The target is a protease inhibitor I42 family protein from Chishuiella sp.

Target sequence: MKKVLLTLGIGAMISSCATNQKNSNTINLDDVKTEKTIHLNNGEEVDFTITTNPTTGYDWTTTVPNDCNVAIVNEAITSDNKTGAIGAPSKKTYKIKANKNGECIIRFDYKRSWEDTVENTKQIKFIVK

Starting minibinder: QKNEKKLKKYAKQFEKMFIQNKIDLIKYMKRKGTFNPKELKKKLKKIEQYYQKQFYQYIKQLQ

Predicted complex (target, then binder):
Amino acid sequence: MKKVLLTLGIGAMISSCATNQKNSNTINLDDVKTEKTIHLNNGEEVDFTITTNPTTGYDWTTTVPNDCNVAIVNEAITSDNKTGAIGAPSKKTYKIKANKNGECIIRFDYKRSWEDTVENTKQIKFIVK
Amino acid sequence: QKNEKKLKKYAKQFEKMFIQNKIDLIKYMKRKGTFNPKELKKKLKKIEQYYQKQFYQYIKQLQ
């Protein structure tokens, strides 16, 4: 590990990161039990985060209907390896963009891809105006 | 070197998970009553490919 022993920055904080953050909102899907409705303006982006554990074989898969009015434009997994243990949870991030007015439901299924059993399902309904 | 020891540790851990998931798959197919040698071979190849990708992604993060 290349450890950069930089002193923690003690920069002056501007107290309001305010009104400029509208399109970078992050929604933690771990807080969604089964379903959630999200309202977006046309062209708006939203980020999702969700806990996953791919070293155990489990990950989230998505089902996106044809002609869905939103798109997943990026997804990435960041692992925390400070414990050094394989099998520890990771963070998955999705970037969603609203492309046109309408409604769409994206289903997120937590499973091993070689098994049919789904361990957890979340449905996100997007309403875009 | 410290990275070499980490690499060997991760390789052993990924191998254990790879083997465990193969065992779990066999148990799963037997429990579901869907055991089929052709499907087993196909799914075992999926597991192998999956763990090769997982290991590769982890060692890239050590860089």

All structures and effects on binding described here were computed from a model's assessment of the interface, and none was measured.

## Variant 1

The binder received Tyr10Ser + Ile47Trp + Gln61Leu. Ile47, in helix 2, had rested against target Trp114, while Tyr10 and Gln61 grazed target Gly84 and Ser79, respectively. The set was predicted to be strongly deleterious, and no reliable binding pose emerged. Tryptophan may have crowded Trp114, although its effect was not isolated.

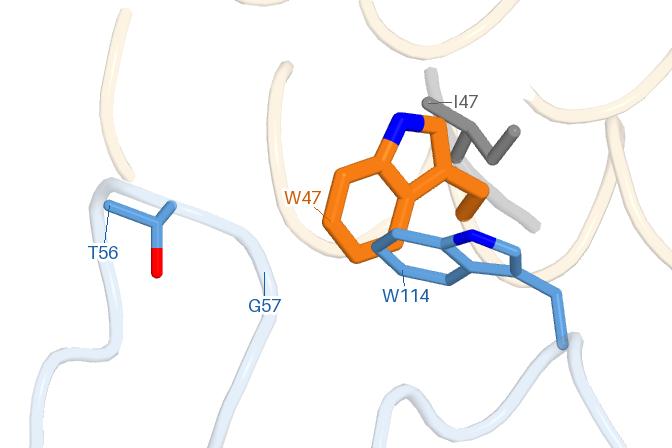
Ile47Trp, with the old side chain gray, the new one orange, and target Thr56, Gly57 and Trp114 blue. Each close-up shows one of several predicted models, with close polar atoms joined by dashes; the text counts only contacts that most of the models share.

## Variant 2

Tyr28Met + Lys43Asp + Leu62Tyr changed both helices. Tyr28 had hydrogen-bonded to the target backbone at Asp116, and Lys43 at Trp114; Leu62 had no steady partner. Predicted binding weakened greatly. The binder could not be placed confidently, perhaps because Asp43 faced an acidic target loop and Met28 lacked tyrosine's hydroxyl.

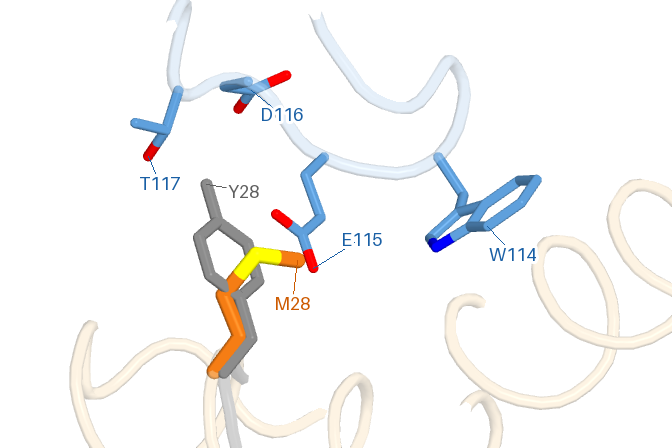
Tyr28Met beside target Glu115, Asp116 and Thr117.

## Variant 3

Leu25Phe enlarged a helix 1 residue that only brushed target Trp114. It was predicted to be neutral. Phe25 settled against Trp114 and binder Lys32 gained a salt bridge to target Asp116, but these additions brought no evident advantage.

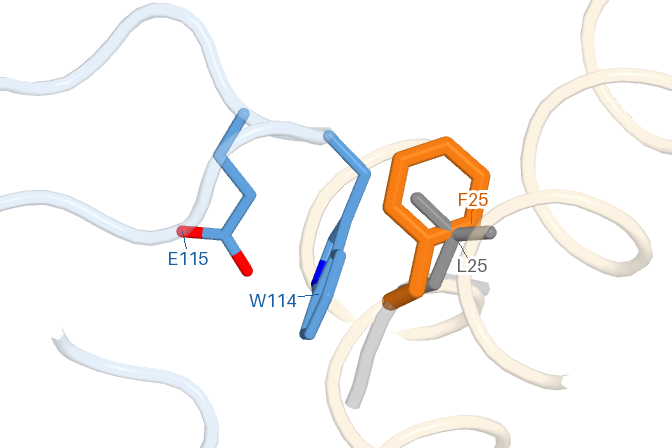
Leu25Phe beside target Trp114 and Glu115.

## Variant 4

Gln54Met replaced a helix 2 glutamine lying against target Pro54. Predicted binding was essentially unchanged. Methionine reached target Thr55 as well, while binder Phe14 lost its contact there, suggesting an even trade.

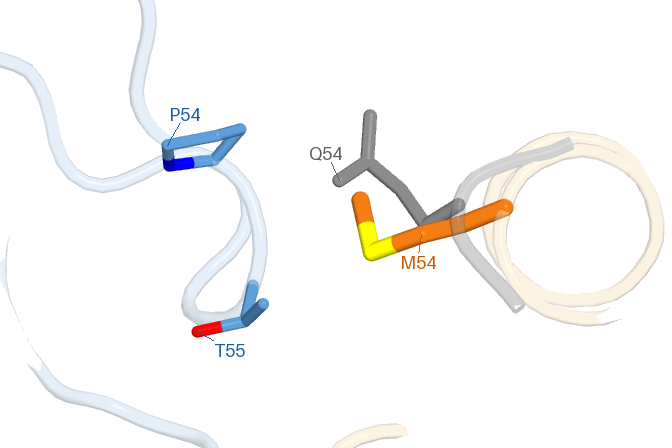
Gln54Met with target Pro54 and Thr55.

## Variant 5

Leu25Arg put a charge where leucine had skimmed target Trp114. This was predicted to weaken binding. Arginine only grazed Trp114 and Glu115, binder Asp24 lost its salt bridge to target Arg112, and binder Tyr28 let go of Glu115 and Asp116. Since bulky phenylalanine was tolerated, charge was a likelier cause than size.

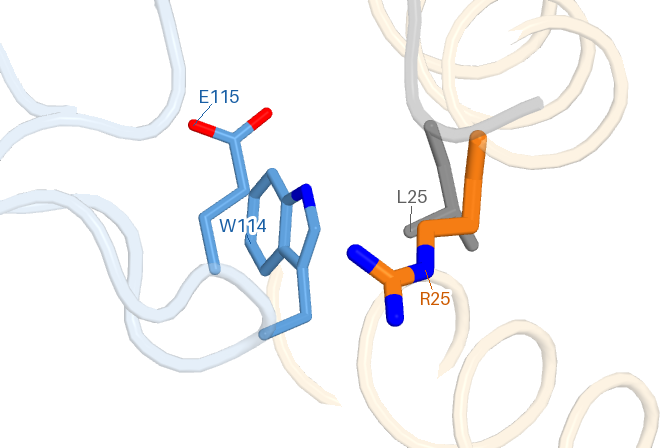
Leu25Arg near target Trp114 and Glu115.

## Variant 6

Next came Lys5Glu + Met17Leu + Tyr28Lys. Lys5 had no steady contact, Met17 touched target Thr56 and Ile86, and Tyr28 held target Glu115 and Asp116. The combination was predicted to be neutral. Leu17 met target Thr55, and Lys28 paired with Glu115 but approached the positive target Arg112. Repulsion and hydrogen bonds lost elsewhere may have offset the new salt bridge.

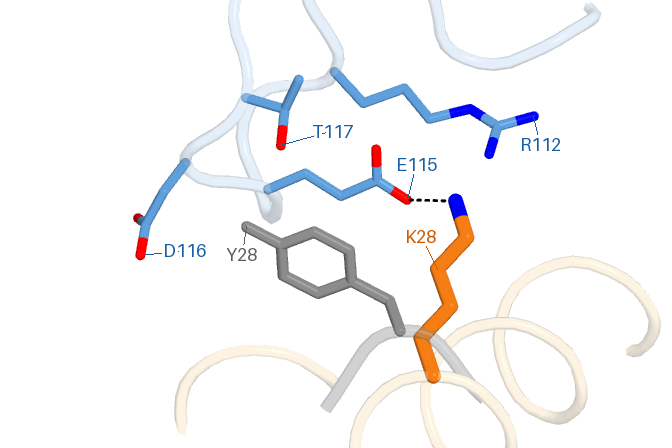
Tyr28Lys among target Arg112, Glu115 and Asp116.

## Variant 7

Lys2Ser + Tyr50His + Gln54Glu altered a noncontacting lysine and two neighbors of target Pro54. Tyr50 had bonded to that proline's backbone and lain against target Gly57 and Trp114. The prediction was deleterious. Both helix 2 replacements kept their contacts, but binder Lys46 lost its bond to target Ser113. The contacts offered no clear explanation, though glutamate's charge may have been unsuitable.

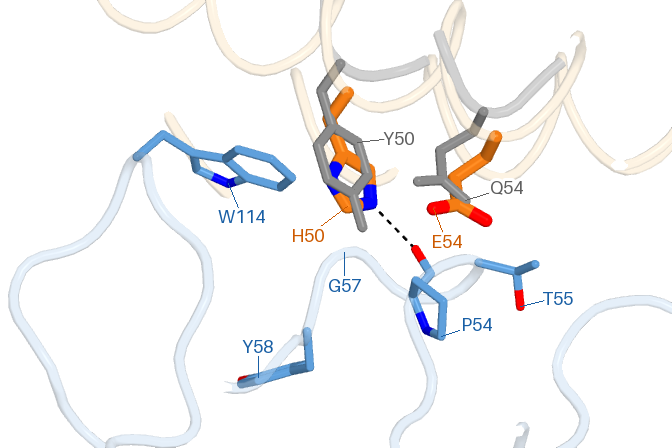
Tyr50His and Gln54Glu with target Pro54, Gly57 and Trp114.

## Variant 8

In Lys9Leu + Tyr50Ile + Leu62Ser, only Tyr50 had engaged the target, spanning Pro54, Gly57 and Trp114. Binding was predicted to weaken sharply, with no dependable pose. Branched isoleucine probably could not replace a flat, hydrogen-bonding ring, though the other mutations may have contributed.

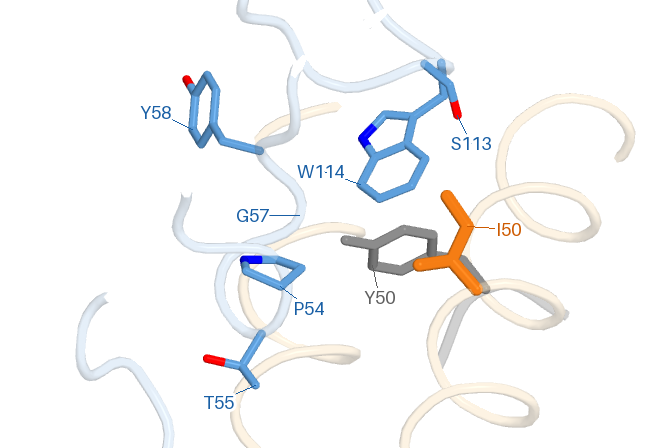
Tyr50Ile near target Pro54, Gly57 and Trp114.

## Variant 9

Asn21Gln + Tyr50His + Gln54Met changed both neighbors of target Pro54 and an asparagine bonded to target Thr56 and Arg112. The predicted effect was neutral. His50 preserved tyrosine's contacts, and binder Met54 and Gln61 reached target Ile77. These gains possibly balanced the loss of the bonds from binder positions 21 and 24 to Arg112.

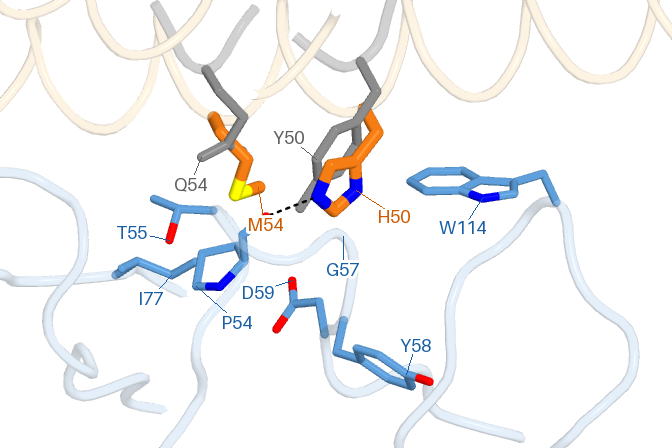
Tyr50His and Gln54Met with target Pro54, Ile77 and Trp114.

## Variant 10

Lys6Arg + Leu25Trp + Tyr50Phe replaced a noncontacting lysine, the leucine beside target Trp114 and the tyrosine bonded to target Pro54. It was predicted to be highly deleterious and gave no trustworthy pose. Phenylalanine's missing hydroxyl, tryptophan's bulk or both could have been responsible.

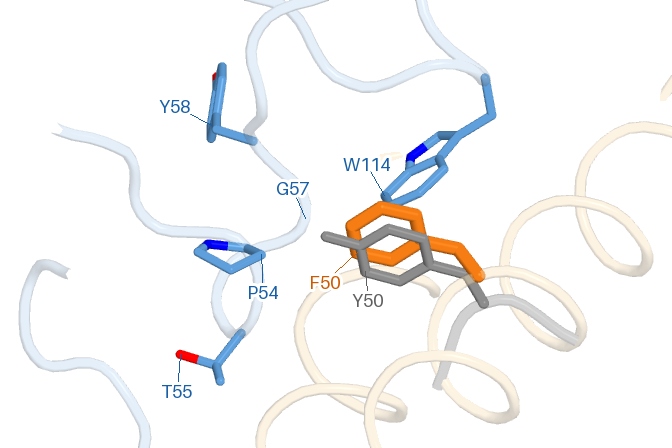
Tyr50Phe beside target Pro54, Gly57 and Trp114.

## Variant 11

Lys43Arg exchanged a helix 2 lysine that leaned on target Trp114 and bonded to its backbone. The mutation was predicted to be beneficial, and this variant replaced the starting design as the running best. Arginine kept both contacts and added a salt bridge to target Asp116. Binder Tyr28 gained hydrogen bonds to target Thr117, while binder Lys46 released target Ser113. Arginine's broad guanidinium group likely let it engage backbone and carboxylate together.

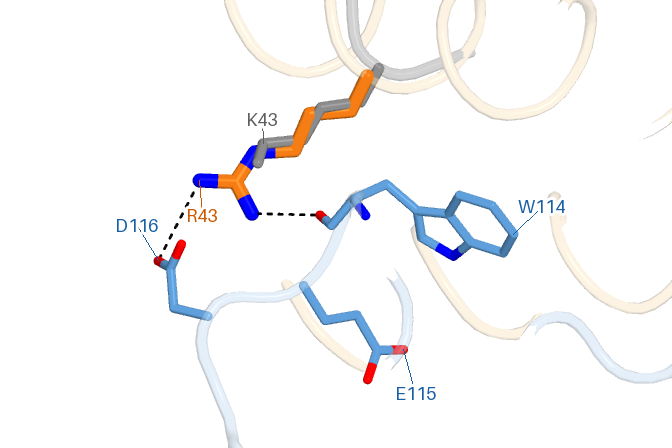
Lys43Arg with target Trp114, Glu115 and Asp116.

## Variant 12

Asp24Ser + Gln54Lys + Leu62Gln was built on the Arg43 design. Asp24 had paired with target Arg112, Gln54 touched target Pro54, and Leu62 had no stable contact. Predicted binding fell steeply. Lys54 formed a salt bridge to target Asp59, but Ser24 scarcely reached Arg112, and binder Phe14, Asn21 and Tyr28 lost contacts. Removing the aspartate may have loosened helix 1 from the target.

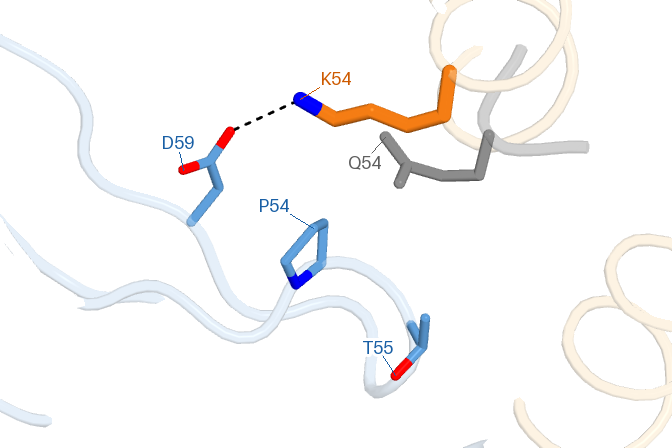
Gln54Lys near target Pro54, Thr55 and Asp59.

## Variant 13

Asn21His placed a ring where asparagine had contacted target Thr56, Arg112 and Trp114. This alone was predicted to be strongly deleterious. Histidine retained Thr56 and Trp114, but both it and binder Asp24 lacked the earlier bonds to Arg112. The neutral variant containing Gln21 had lost those too, so the rigid ring's fit may also have mattered.

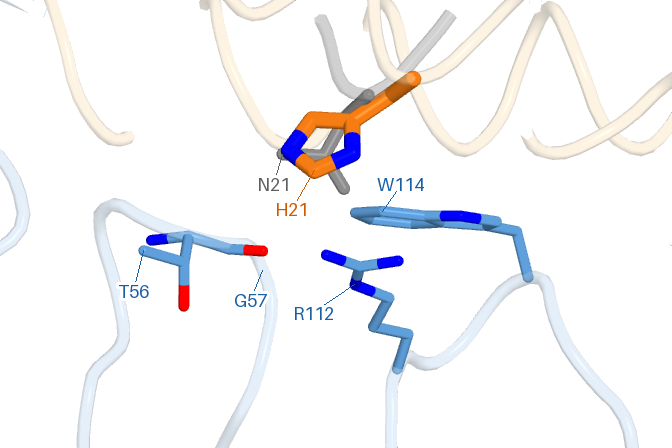
Asn21His among target Thr56, Arg112 and Trp114.

## Variant 14

Lys32Met + Arg43Gln + Tyr50Gln replaced a lysine grazing target Thr117, the arginine paired with target Asp116 and the ring spanning target Pro54 and Trp114. Much weaker binding was predicted, without a reliable pose. Losing the charge and the ring together plausibly undermined the hold around Trp114.

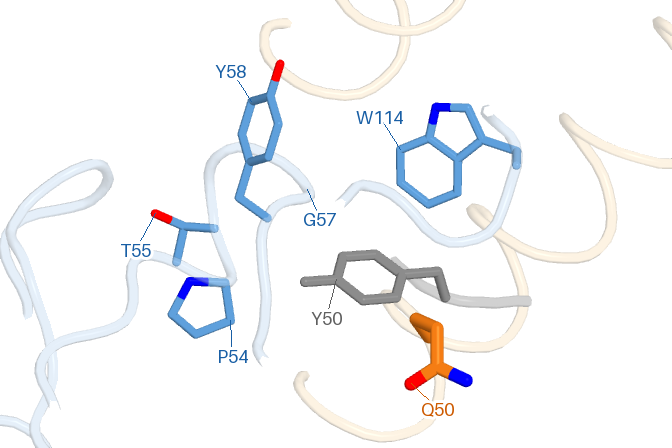
Tyr50Gln with target Pro54, Gly57 and Trp114.

## Variant 15

In Lys32Leu + Ile47Tyr + Gln61Leu, the original residues had respectively brushed target Thr117, rested on Trp114 and bonded to the Ile77 backbone. The set was predicted to be severely deleterious, leaving the binder's placement uncertain. As in variant 1, an aromatic at 47 may have been too large, but both variants also carried Gln61Leu.

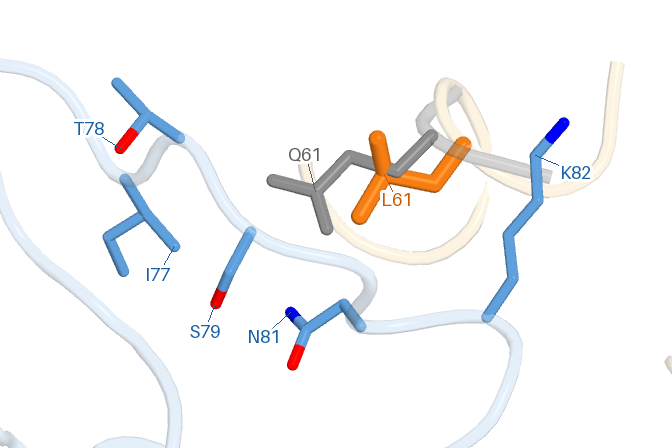
Gln61Leu near target Ile77, Thr78 and Ser79.

## Variant 16

Lys6Ile + Ile47Val + Tyr50His changed a lysine skimming target Lys82 and Thr83 and two residues lying against target Trp114. It was predicted to strengthen binding and became the running best, retaining Arg43. Val47 and His50 kept their predecessors' contacts, while Ile6 had no steady partner. Binder Leu25 closed onto Trp114 and Gln13 bonded to the target Ile86 backbone, though Asn21 released target Thr56. Smaller side chains may have allowed closer seating, but no mutation was tested alone.

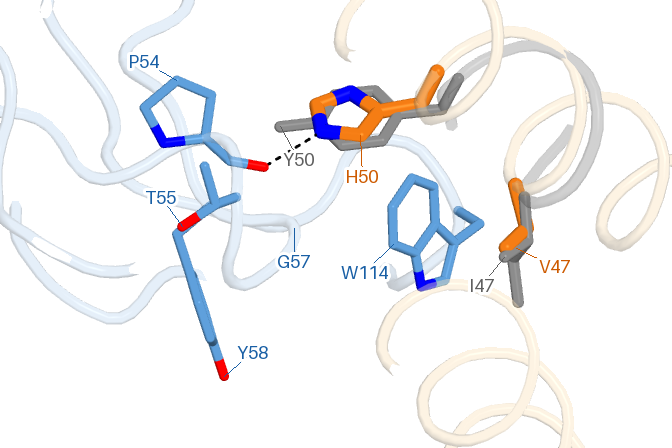
Tyr50His and Ile47Val with target Pro54, Gly57 and Trp114.

## Variant 17

Tyr28Lys + Arg43Met + Gln54Asn altered both binder residues holding target Asp116, plus the glutamine on target Pro54. Against the new running best, it was predicted to weaken binding greatly. The pose shifted, and Lys28 again paired with target Glu115 while approaching Arg112. Met43 and Asn54 kept their packing, so lost polar bonds to the Trp114 loop were a likely cause.

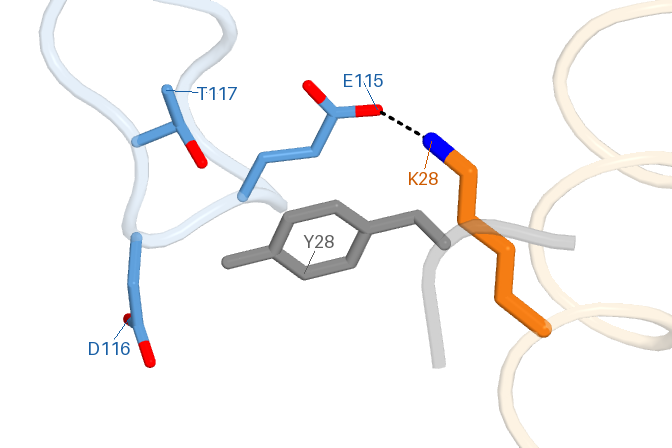
Tyr28Lys beside target Glu115, Asp116 and Thr117.

## Variant 18

Lys9Leu + Leu25Val + Gln54Met replaced a lysine grazing target Thr83 and Gly84 and residues resting on target Trp114 and Pro54. The prediction was strongly deleterious. All three replacements made packing contacts, yet the binder shifted, losing hydrogen bonds from Asn21 to target Arg112 and from Tyr28 to target Thr117. The shorter valine may have encouraged that shift, though the cause was not isolated.

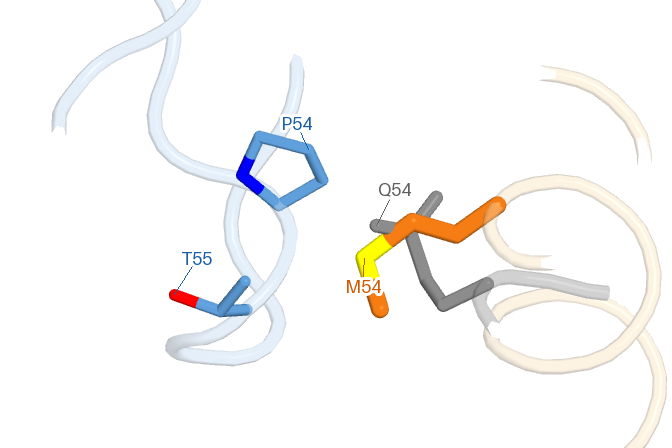
Gln54Met beside target Pro54 and Thr55.

## The final design

The overall best was variant 16, carrying Lys6Ile + Lys43Arg + Ile47Val + Tyr50His. It was predicted to bind far better than the starting design, through a confidently modelled interface.

Final sequence: QKNEKILKKYAKQFEKMFIQNKIDLIKYMKRKGTFNPKELKKRLKKVEQHYQKQFYQYIKQLQ

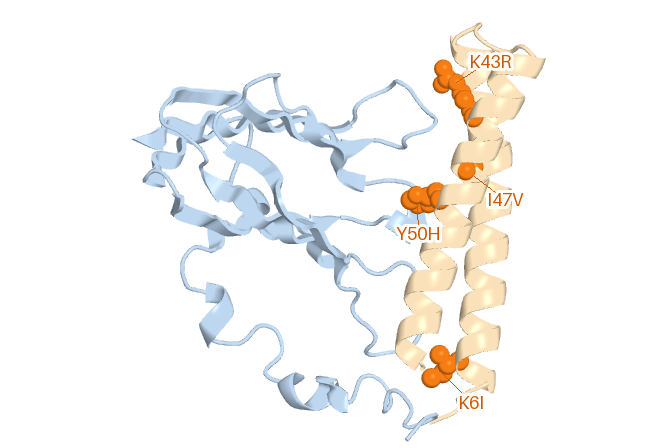
The final complex, with the target pale blue, the binder pale orange and side chains differing from the start as orange spheres.

## What this target wants

The predictions favored surrounding target Trp114 with binder positions 21, 25, 43, 47 and 50. That meant an amide at 21, leucine or phenylalanine at 25, a compact aliphatic residue at 47, and arginine at 43 to reach target Asp116. Position 50 suited histidine or tyrosine, rings able to hydrogen-bond to the target Pro54 backbone.

Around this core, binder Tyr28 held target Glu115 through Thr117, and Tyr51 bonded to the backbone of target Thr55 and Gly57. Binder Tyr10, Gln13, Phe14 and Tyr58 covered target Ile86.

The predictions disfavored histidine at 21 and arginine at 25. Less certainly, because the mutations came in groups, they argued against large aromatics at 47 and against losing Asp24, the positive charge at 43 or the polar ring at 50. They favored preserving the polar network around the Trp114 loop over simply adding contacts.